# Nanobody replacements against an archaeal NifU family protein

The target is an archaeal SUF system NifU family Fe-S cluster assembly protein.

Target sequence: MNQETHPSLVNPLILKNQIGEDLSETEEIYKENIIDHYKHPHNKGEIEHTTSHRELNTSCGDELTIYLNINNNIIENISFTGHGCAISQASVSMLTDKLKGMSVEQAQQISQEDILNLLGIPISYVRMKCALLSLKTVQGALC

Starting nanobody, numbered sequentially along the chain: DVQLVESGGGLVQPGGSLRLSCAASESIFGPFVMAWYRQGPGEQRELVAVILSERLFRYADSVKGRFTISRDNAKNMVYLLMSNLRPEDTAVYYCNRLGGEPWGQGTQVTVSS

Modelled complex:
């Protein structure tokens, strides 16, 4: 929705969406994917773990805890608990899917762009901290 | 870079069936929305089917009821089962993550009597 983009900045995707039906259709499907991950989260719940880390997003009150089971430098299992908006919950649901089986070194290279690509929709400046809470929490757990 | 390899195309008669396969060079299917596209002669690539989860799918109206998308994350594969094929289904078929690049070579499906 237009009110979720940063109002002081012109988002190139907003201009692109105004001129292209395929972009709007693709974004609708990605929004549906976010809702599905929010309603049916992957990897939610506490697991037996070697490390855990908790983060709180002071801007919106969302909170996440990541649980990692690391063996031989491999993330053998990962889960999360917490609550928050659809964007933060979907983000961590998707990121935990991506990280399963990944080496710690590879997981430490995950970028903000990787998170935004998983979400597949433009994220407003106001919502950016919600979108990236998953990454911040994982980075804290890997320290 | 992920490489996508489509296969399973061929020449079939109207009313026939084909099963297309999509393999990725690395495990990318778990977190991503996957899709099949097609491009007919002189046409733009169009979205045909989307799989969001094992139970959540979207189809173009032109193929609804005839095509079925599925995925096997353990095998790193996405499939498109095409039934009751028609001449207008003739196209090169491509798989990709939804909205993604780059594209594979695609697999040609030709439906003719």
């Amino acid at each position: 929705m237009n009110q979720e983009t940063h109002p002081s900045l012109v988002n190139p995707l907003i201009l692109k969406n105004q001129i292209g039906e395929d972009l709007s259709e693709t974004e609708e499907i990605y929004k549906e994917n976010i809702i599905d991950h929010y309603k049916h989260p992957h990897n939610k719940g506490e697991i037996e773990h070697t490390t855990s880390h908790r983060e709180l997003n002071t801007s919106c009150g969302d909170e996440l805890t990541i649980y990692l089971n690391i063996n031989n430098n491999i993330i053998e299992n990962i889960s999360f608990t917490g609550h928050g908006c659809a964007i933060s919950q979907a983000s961590v649901s998707m990121l935990t899917d991506k990280l399963k089986g990944m080496s710690v070194e590879q997981a430490q290279q995950i970028s903000q762009e990787d998170i935004l690509n998983l979400l597949g929709i433009p994220i407003s400046y106001v919502r950016m901290k919600c979108a990236l809470l998953s990454l911040k929490t994982v980075q804290g757990a890997l320290c | 870079d992920v490489q996508l390899v489509e296969s399973g195309g061929g020449l079939v008669q109207p009313g026939g069936s084909l099963r297309l396969s999509c393999a990725a060079s690395e495990s990318i299917f778990g977190p991503f929305v996957m899709a099949w596209y097609r491009q007919g002669p002189g046409e733009q690539r169009e979205l045909v089917a989307v799989i969001l989860s094992e139970r959540l799918f979207r189809y173009a109206d032109s193929v609804k009821g005839r095509f079925t998308i599925s995925r096997d994350n353990a095998k790193n594969m996405v499939y498109l089962l095409m039934s009751n094929l028609r001449p207008e289904d003739t196209a090169v078929y491509y798989c990709n993550r939804l909205g993604g690049e780059p594209w594979g070579q695609g697999t040609q499906v030709t439906v003719s009597s």

All structures and outcomes here come from computation, and none has been measured in the laboratory.

## Step 1: G30H and L52I

G30H replaces a CDR1 glycine with no steady target contact, and L52I a CDR2 leucine lying against target I29, E32 and N33. Computed binding is about the same, and the starting sequence remains the working design.

In a shifted pose, H30 reaches target D97, while I52 keeps target I29 and N33 but loses E32. Binder P31 also gains target M94, and binder L47 and R58 meet target M1. The extra contacts bring no evident benefit.

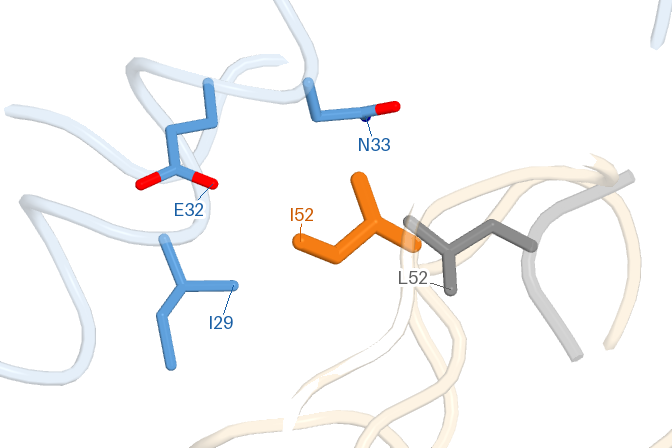
L52I beside target I29, E32 and N33, with the old side chain gray, the new one orange and target residues blue. These views use one predicted model apiece and draw its polar contacts as dashes; the text follows the consensus of the predictions, so the two can differ.

## Step 2: V33S and L98P

In CDR1, V33 rests on target Y30 and N33. In CDR3, L98 covers target T26, I29 and Y30, and its backbone hydrogen-bonds to Y30. With V33S and L98P, predicted binding is much weaker.

The binder moves, leaving S33 only grazing target I29 and N33. P98 keeps the hydrogen bond but loses target T26. Poorer nonpolar coverage of this target helix is a likely cause.

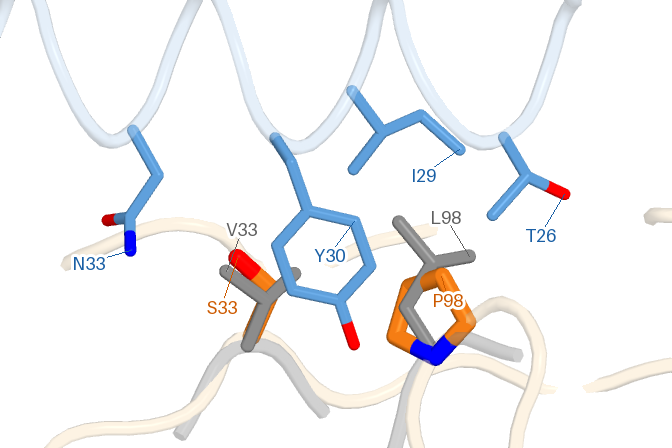
L98P and V33S with target T26, I29, Y30 and N33.

## Step 3: P31L, L52R and L98N

P31L alters a CDR1 contact with target K98 and L118, while L52R and L98N replace the two leucines touching target I29. The modelled interface deteriorates sharply.

No reliable pose emerges. Charged and polar groups may be poor partners for target I29, though the three replacements cannot be separated.

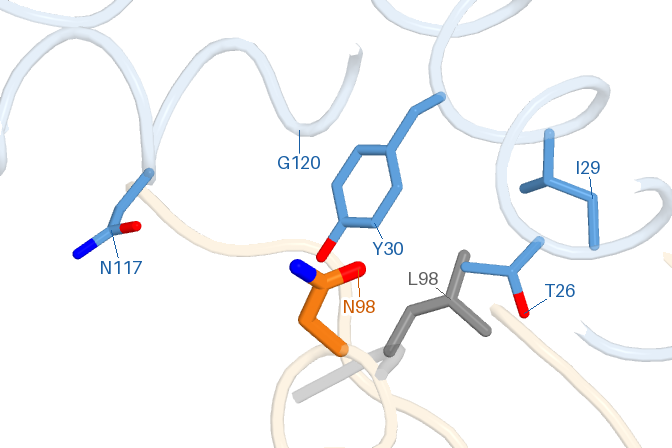
L98N overlaid on the earlier pose, with target T26, I29, Y30, N117 and G120.

## Step 4: G30A, P31A and L98W

G30A adds a methyl where there is no steady contact, P31A removes the ring beside target K98 and L118, and L98W enlarges the residue on target T26, I29 and Y30. Computed binding goes down steeply.

The binder cannot be placed with confidence. Tryptophan may be too large for the leucine's site, and the alanines could also reshape CDR1.

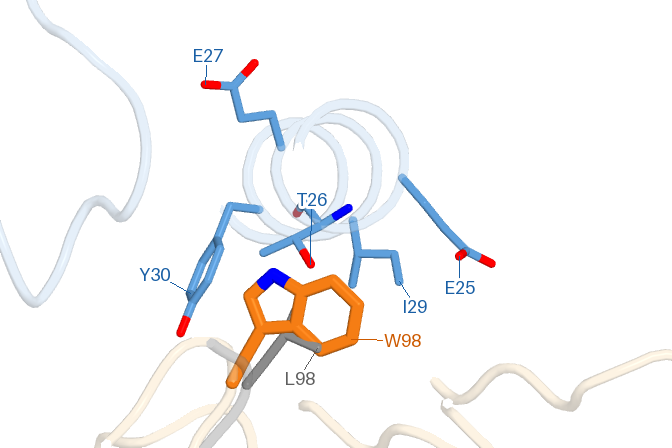
L98W overlaid on the earlier pose, with target E25, T26, E27, I29 and Y30.

## Step 5: L52Y and S53V

These CDR2 replacements change L52, which spans target I29, E32 and N33, and S53, which just brushes target D36. The pair is expected to reduce affinity greatly.

Y52 retains the leucine's partners and V53 skims target H37 and H42, so the contacts alone do not explain the loss. The pose shifts, possibly to accommodate the aromatic ring.

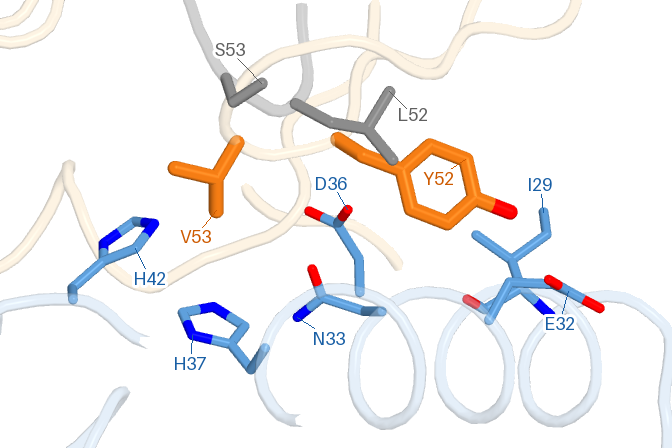
L52Y and S53V with target I29, E32, N33, D36, H37 and H42.

## Step 6: V33A and S53A

V33A trims the side chain on target Y30 and N33, and S53A removes a hydroxyl near target D36. Predicted binding is weaker.

A33 hardly reaches target Y30, while A53 stays marginal at target D36. As the pose adjusts, binder P31 trades target K98 for M94. As with serine, a small residue at binder position 33 seems to leave space unfilled.

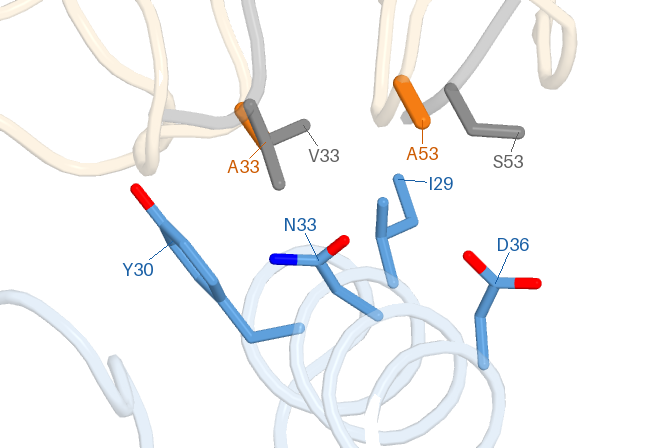
V33A and S53A with target I29, Y30, N33 and D36.

## Step 7: L52K and L98Y

L52K puts a charge in place of the leucine on target I29, E32 and N33, and L98Y puts a ring in place of the one on target T26, I29 and Y30. The modelled interface deteriorates severely.

There is no dependable pose to inspect. The result echoes steps 3 and 4, suggesting that a long cation at binder position 52, an aromatic at 98, or both fit poorly.

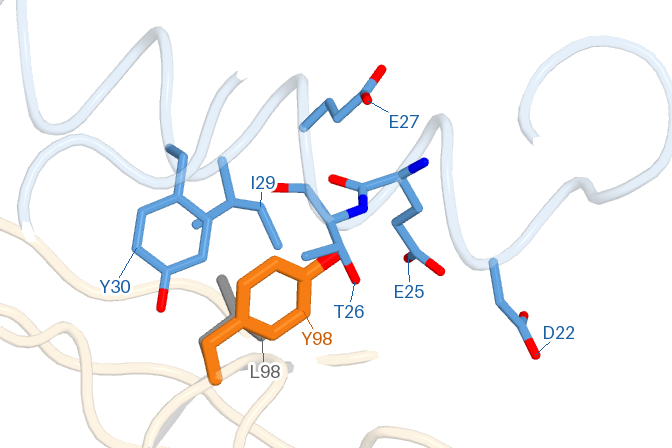
L98Y overlaid on the earlier pose, with target D22, E25, T26, E27, I29 and Y30.

## Step 8: F29V and V33P

F29V shrinks a CDR1 residue with no lasting target contact, and V33P replaces the valine against target Y30 and N33. Computed binding goes up, and both replacements enter the working design.

The pose shifts, and P33 adds target I29 to the valine's contacts. Proline's compact nonpolar ring may fit the helix while restraining the binder's backbone. Binder V29 makes no steady contact but could contribute through loop shape.

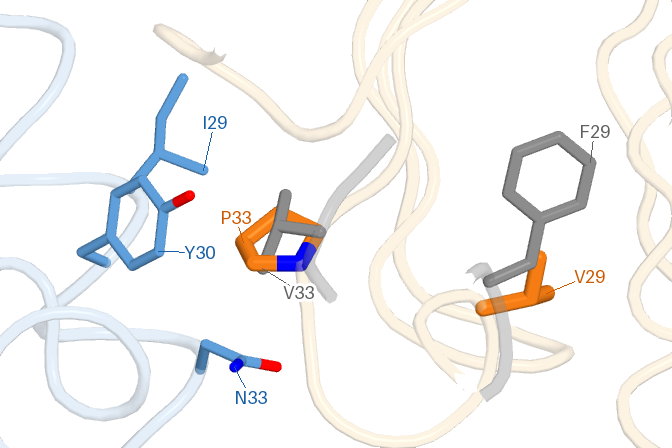
V33P and F29V with target I29, Y30 and N33.

## Step 9: G30L, F32M and L98T

Binder G30 now skims target H37, H42 and D97, F32 lies on target Y30, N117 and L118, and L98 still covers target T26, I29 and Y30. Together, G30L, F32M and L98T are expected to reduce affinity.

L30 settles against target D97, M32 loses target N117, and T98 keeps the leucine's contacts. Flexible methionine and the smaller, more polar threonine may fit similar partners less snugly.

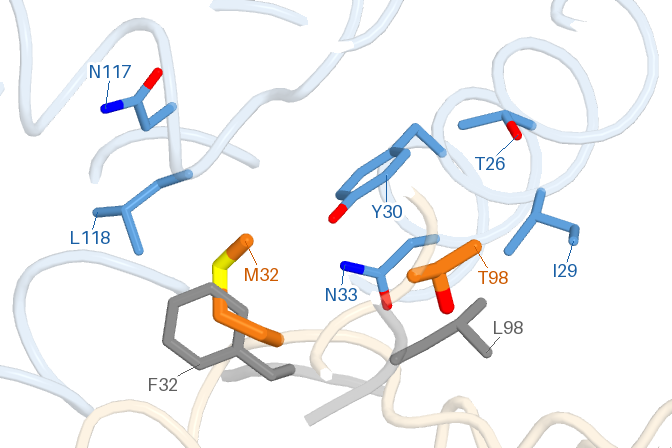
L98T and F32M with target T26, I29, Y30, N33, N117 and L118.

## Step 10: P33Y and S53H

P33Y and S53H bring aromatic rings to the proline site on target I29, Y30 and N33 and to the serine site near target D36. Predicted binding is far weaker.

The variant's placement is uncertain. Tyrosine plausibly overfills a space that suits valine and proline, although the histidine may share responsibility.

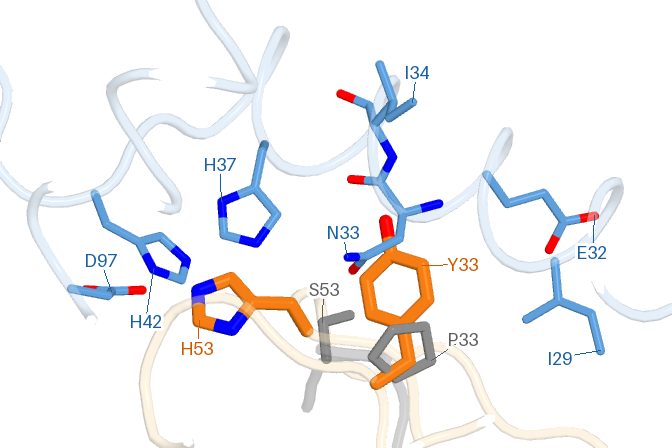
P33Y and S53H overlaid on the earlier pose, with target I29, E32, N33, I34, H37, H42 and D97.

## Step 11: P33N and L52Q

P33N and L52Q introduce amides where P33 meets target I29, Y30 and N33 and L52 meets target I29, E32 and N33. Computed binding goes down by a wide margin.

Again the model yields no trustworthy pose. Burying amides costs them their hydrogen bonds to water, which the nonpolar surface around target I29 probably cannot repay.

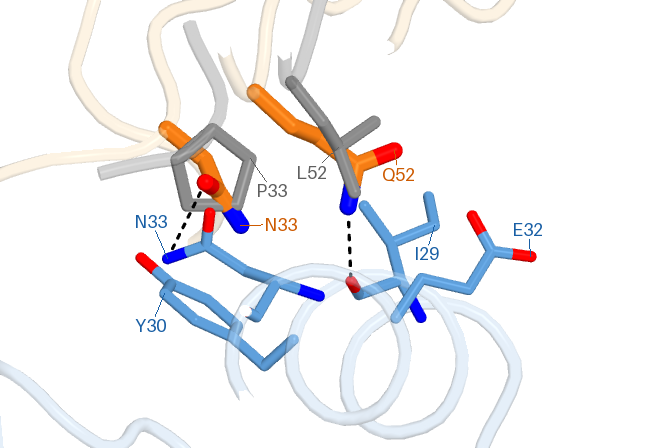
L52Q and P33N with target I29, Y30, E32 and N33.

## Step 12: G30L and S53R

G30L and S53R enlarge two lightly engaged residues, the glycine near target H37, H42 and D97 and the serine near target D36. The modelled interface deteriorates.

L30 finds no steady partner. R53 forms a salt bridge with target D36 and hydrogen bonds to target H37, H42 and the H40 backbone. These contacts do not explain the decline. Immobilizing arginine may be costly, or CDR1 may suffer from G30L, which is also present in step 9.

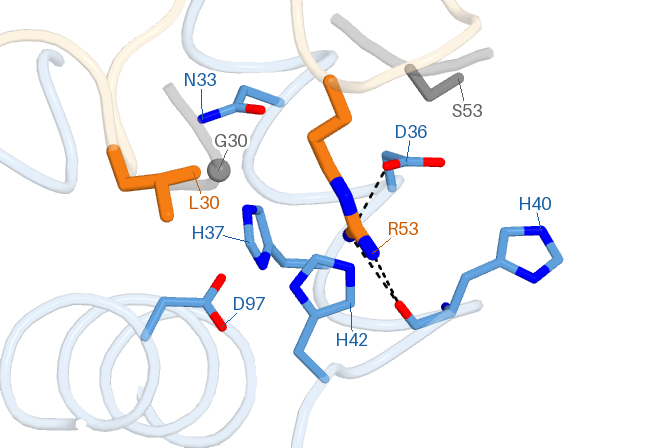
S53R and G30L with target N33, D36, H37, H40, H42 and D97.

## Step 13: R58K and L98G

R58K replaces a CDR2 arginine that touches target I29 and forms a salt bridge with target E32. L98G removes the side chain on target T26, I29 and Y30. Predicted binding is stronger, and the working design takes both.

K58 only grazes target E28, and the G98 backbone hydrogen-bonds to target T26. Framework L47 gains target E25, binder L52 exchanges target I29 for D36, and the backbone of binder S53 hydrogen-bonds to target N33. The smaller residues may let these contacts form, offsetting what is lost.

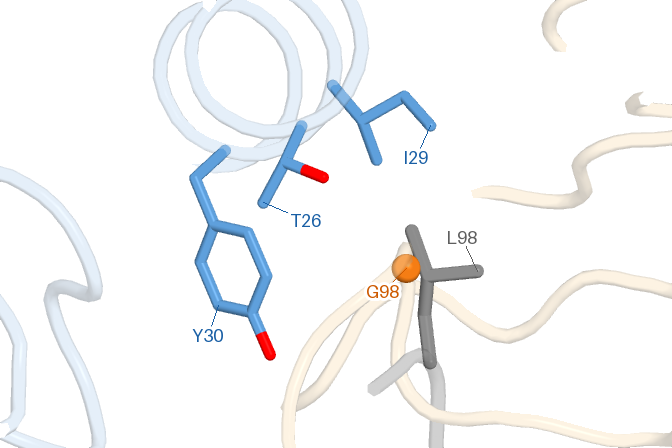
L98G with target T26, I29 and Y30.

## Step 14: F32M, S53A and G99A

Binder F32 rests on target Y30 and L118, S53 touches target H37 and bonds through its backbone to target N33, and G99 in CDR3 brushes target T26. F32M, S53A and G99A send computed binding sharply down.

M32 loses target L118, A53 preserves the serine's contacts, and A99 meets target Y30. The lost nonpolar contact or reduced CDR3 flexibility could be responsible.

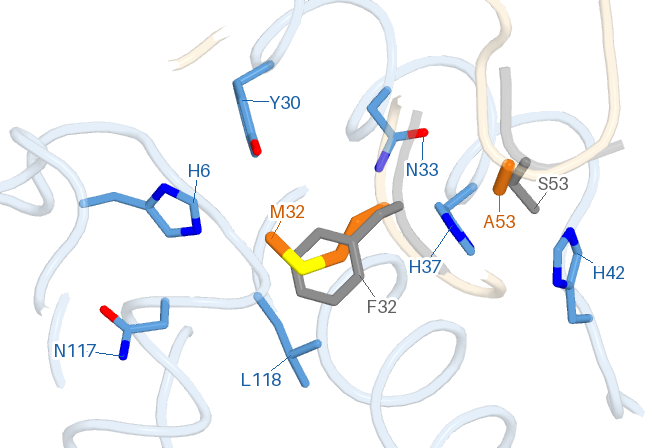
S53A and F32M with target H6, Y30, N33, H37, H42, N117 and L118.

## Step 15: F32M and L52K

F32M again replaces the ring on target Y30 and L118, and L52K replaces the leucine now against target E32, N33 and D36. A large reduction in affinity is expected.

M32 keeps both partners. K52 forms a salt bridge with target E32 but leaves N33 and D36. Binder S53 gives up target N33 and H37 for D36, and binder L47 loses target E25. The new charge pair apparently cannot make up for the disruption around it.

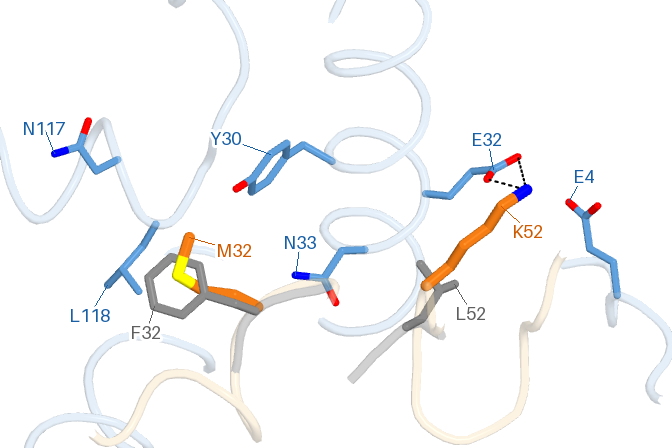
F32M and L52K, with the earlier binder overlaid on the new pose, beside target E4, Y30, E32, N33, N117 and L118.

## Step 16: P31V, R55V and G98L

P31V replaces a proline that contacts target M94, D97 and L118 and makes backbone hydrogen bonds to target N33 and H37. R55V removes a CDR2 arginine that touches target H40 and forms a salt bridge with target D36. G98L restores leucine where glycine bonds to target T26. The modelled interface improves, and all three join the working design.

In the shifted pose, V31 meets target K98 and V55 has no steady contact. Binder L98 regains target T26, I29 and Y30, including the hydrogen bond. Binder K58 forms a salt bridge with target E32, L56 gains target D36, and L52 returns from target D36 to I29. Meanwhile, binder F32 loses target Y30 and P33 loses target I29. Renewed packing along the helix may outweigh the losses, but no single replacement can be credited.

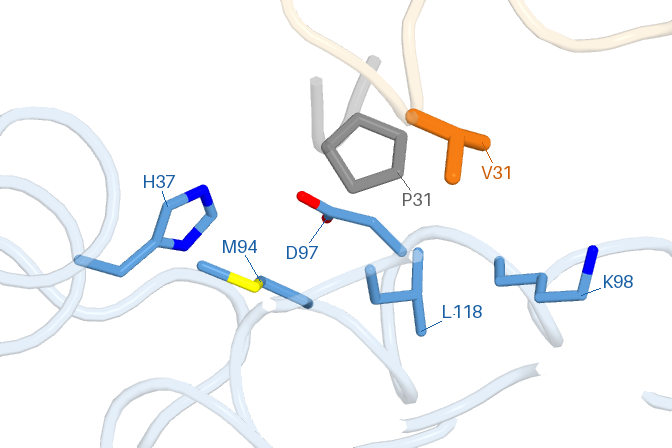
P31V with target H37, M94, D97, K98 and L118.

## Step 17: G30R, V50I and G99Y

G30R and G99Y replace glycines that lightly touch target D97 and T26, respectively, and V50I enlarges a CDR2 contact with target I29. Predicted binding is much weaker.

R30 hydrogen-bonds to the backbone of target D97 and K100, I50 stays on target I29, and Y99 lies against target Y30. The contacts offer no clear explanation, though the loops may depend on glycine's backbone freedom.

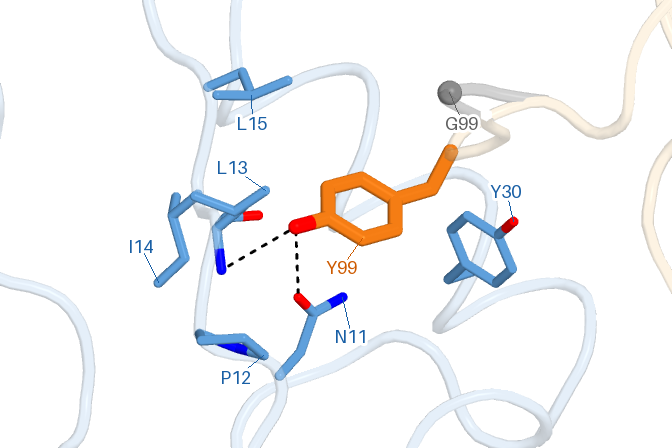
G99Y, with the earlier binder overlaid on the new pose, beside target N11, P12, L13, I14, L15 and Y30.

## The design with F29V, P31V, V33P, R55V and R58K

The best design overall is the one from step 16. Its interface is modelled with confidence, and its predicted binding is far stronger than that of the starting nanobody.

Final sequence: DVQLVESGGGLVQPGGSLRLSCAASESIVGVFPMAWYRQGPGEQRELVAVILSEVLFKYADSVKGRFTISRDNAKNMVYLLMSNLRPEDTAVYYCNRLGGEPWGQGTQVTVSS

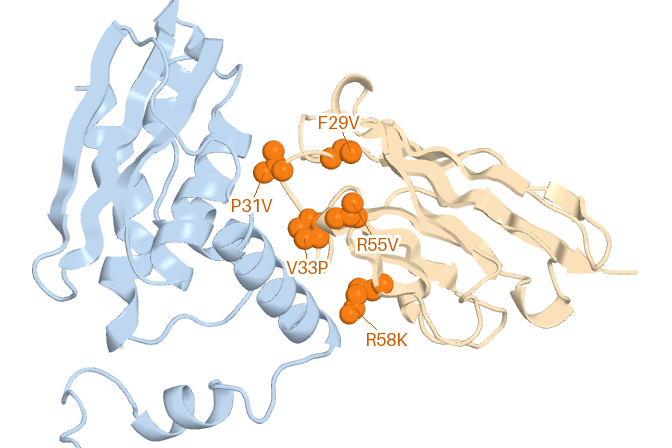
The final complex, with the target pale blue, the binder pale orange and side chains that differ from the start as orange spheres.

The predictions favor compact nonpolar side chains along the target helix bearing T26, I29, Y30 and N33. Binder P33, V50, L52 and L98 carry this patch, although glycine at 98 also serves alongside R58K, with different contacts. Around it, binder V31 meets target K98, F32 meets target L118, L47 meets target E25, and L56 meets target E32 and D36. Binder K58 supplies a positive charge for target E32.

Because every step combines replacements, the cautions are inferences. The predictions favor proline or valine at binder position 33 over smaller, polar or aromatic residues, and leucine or isoleucine at 52 over charged, polar or aromatic ones. They disfavor designs with methionine at 32, with aromatics, proline or polar side chains at 98, or without glycine at 99. They also favor preserving the nonpolar fit over simply adding salt bridges and hydrogen bonds.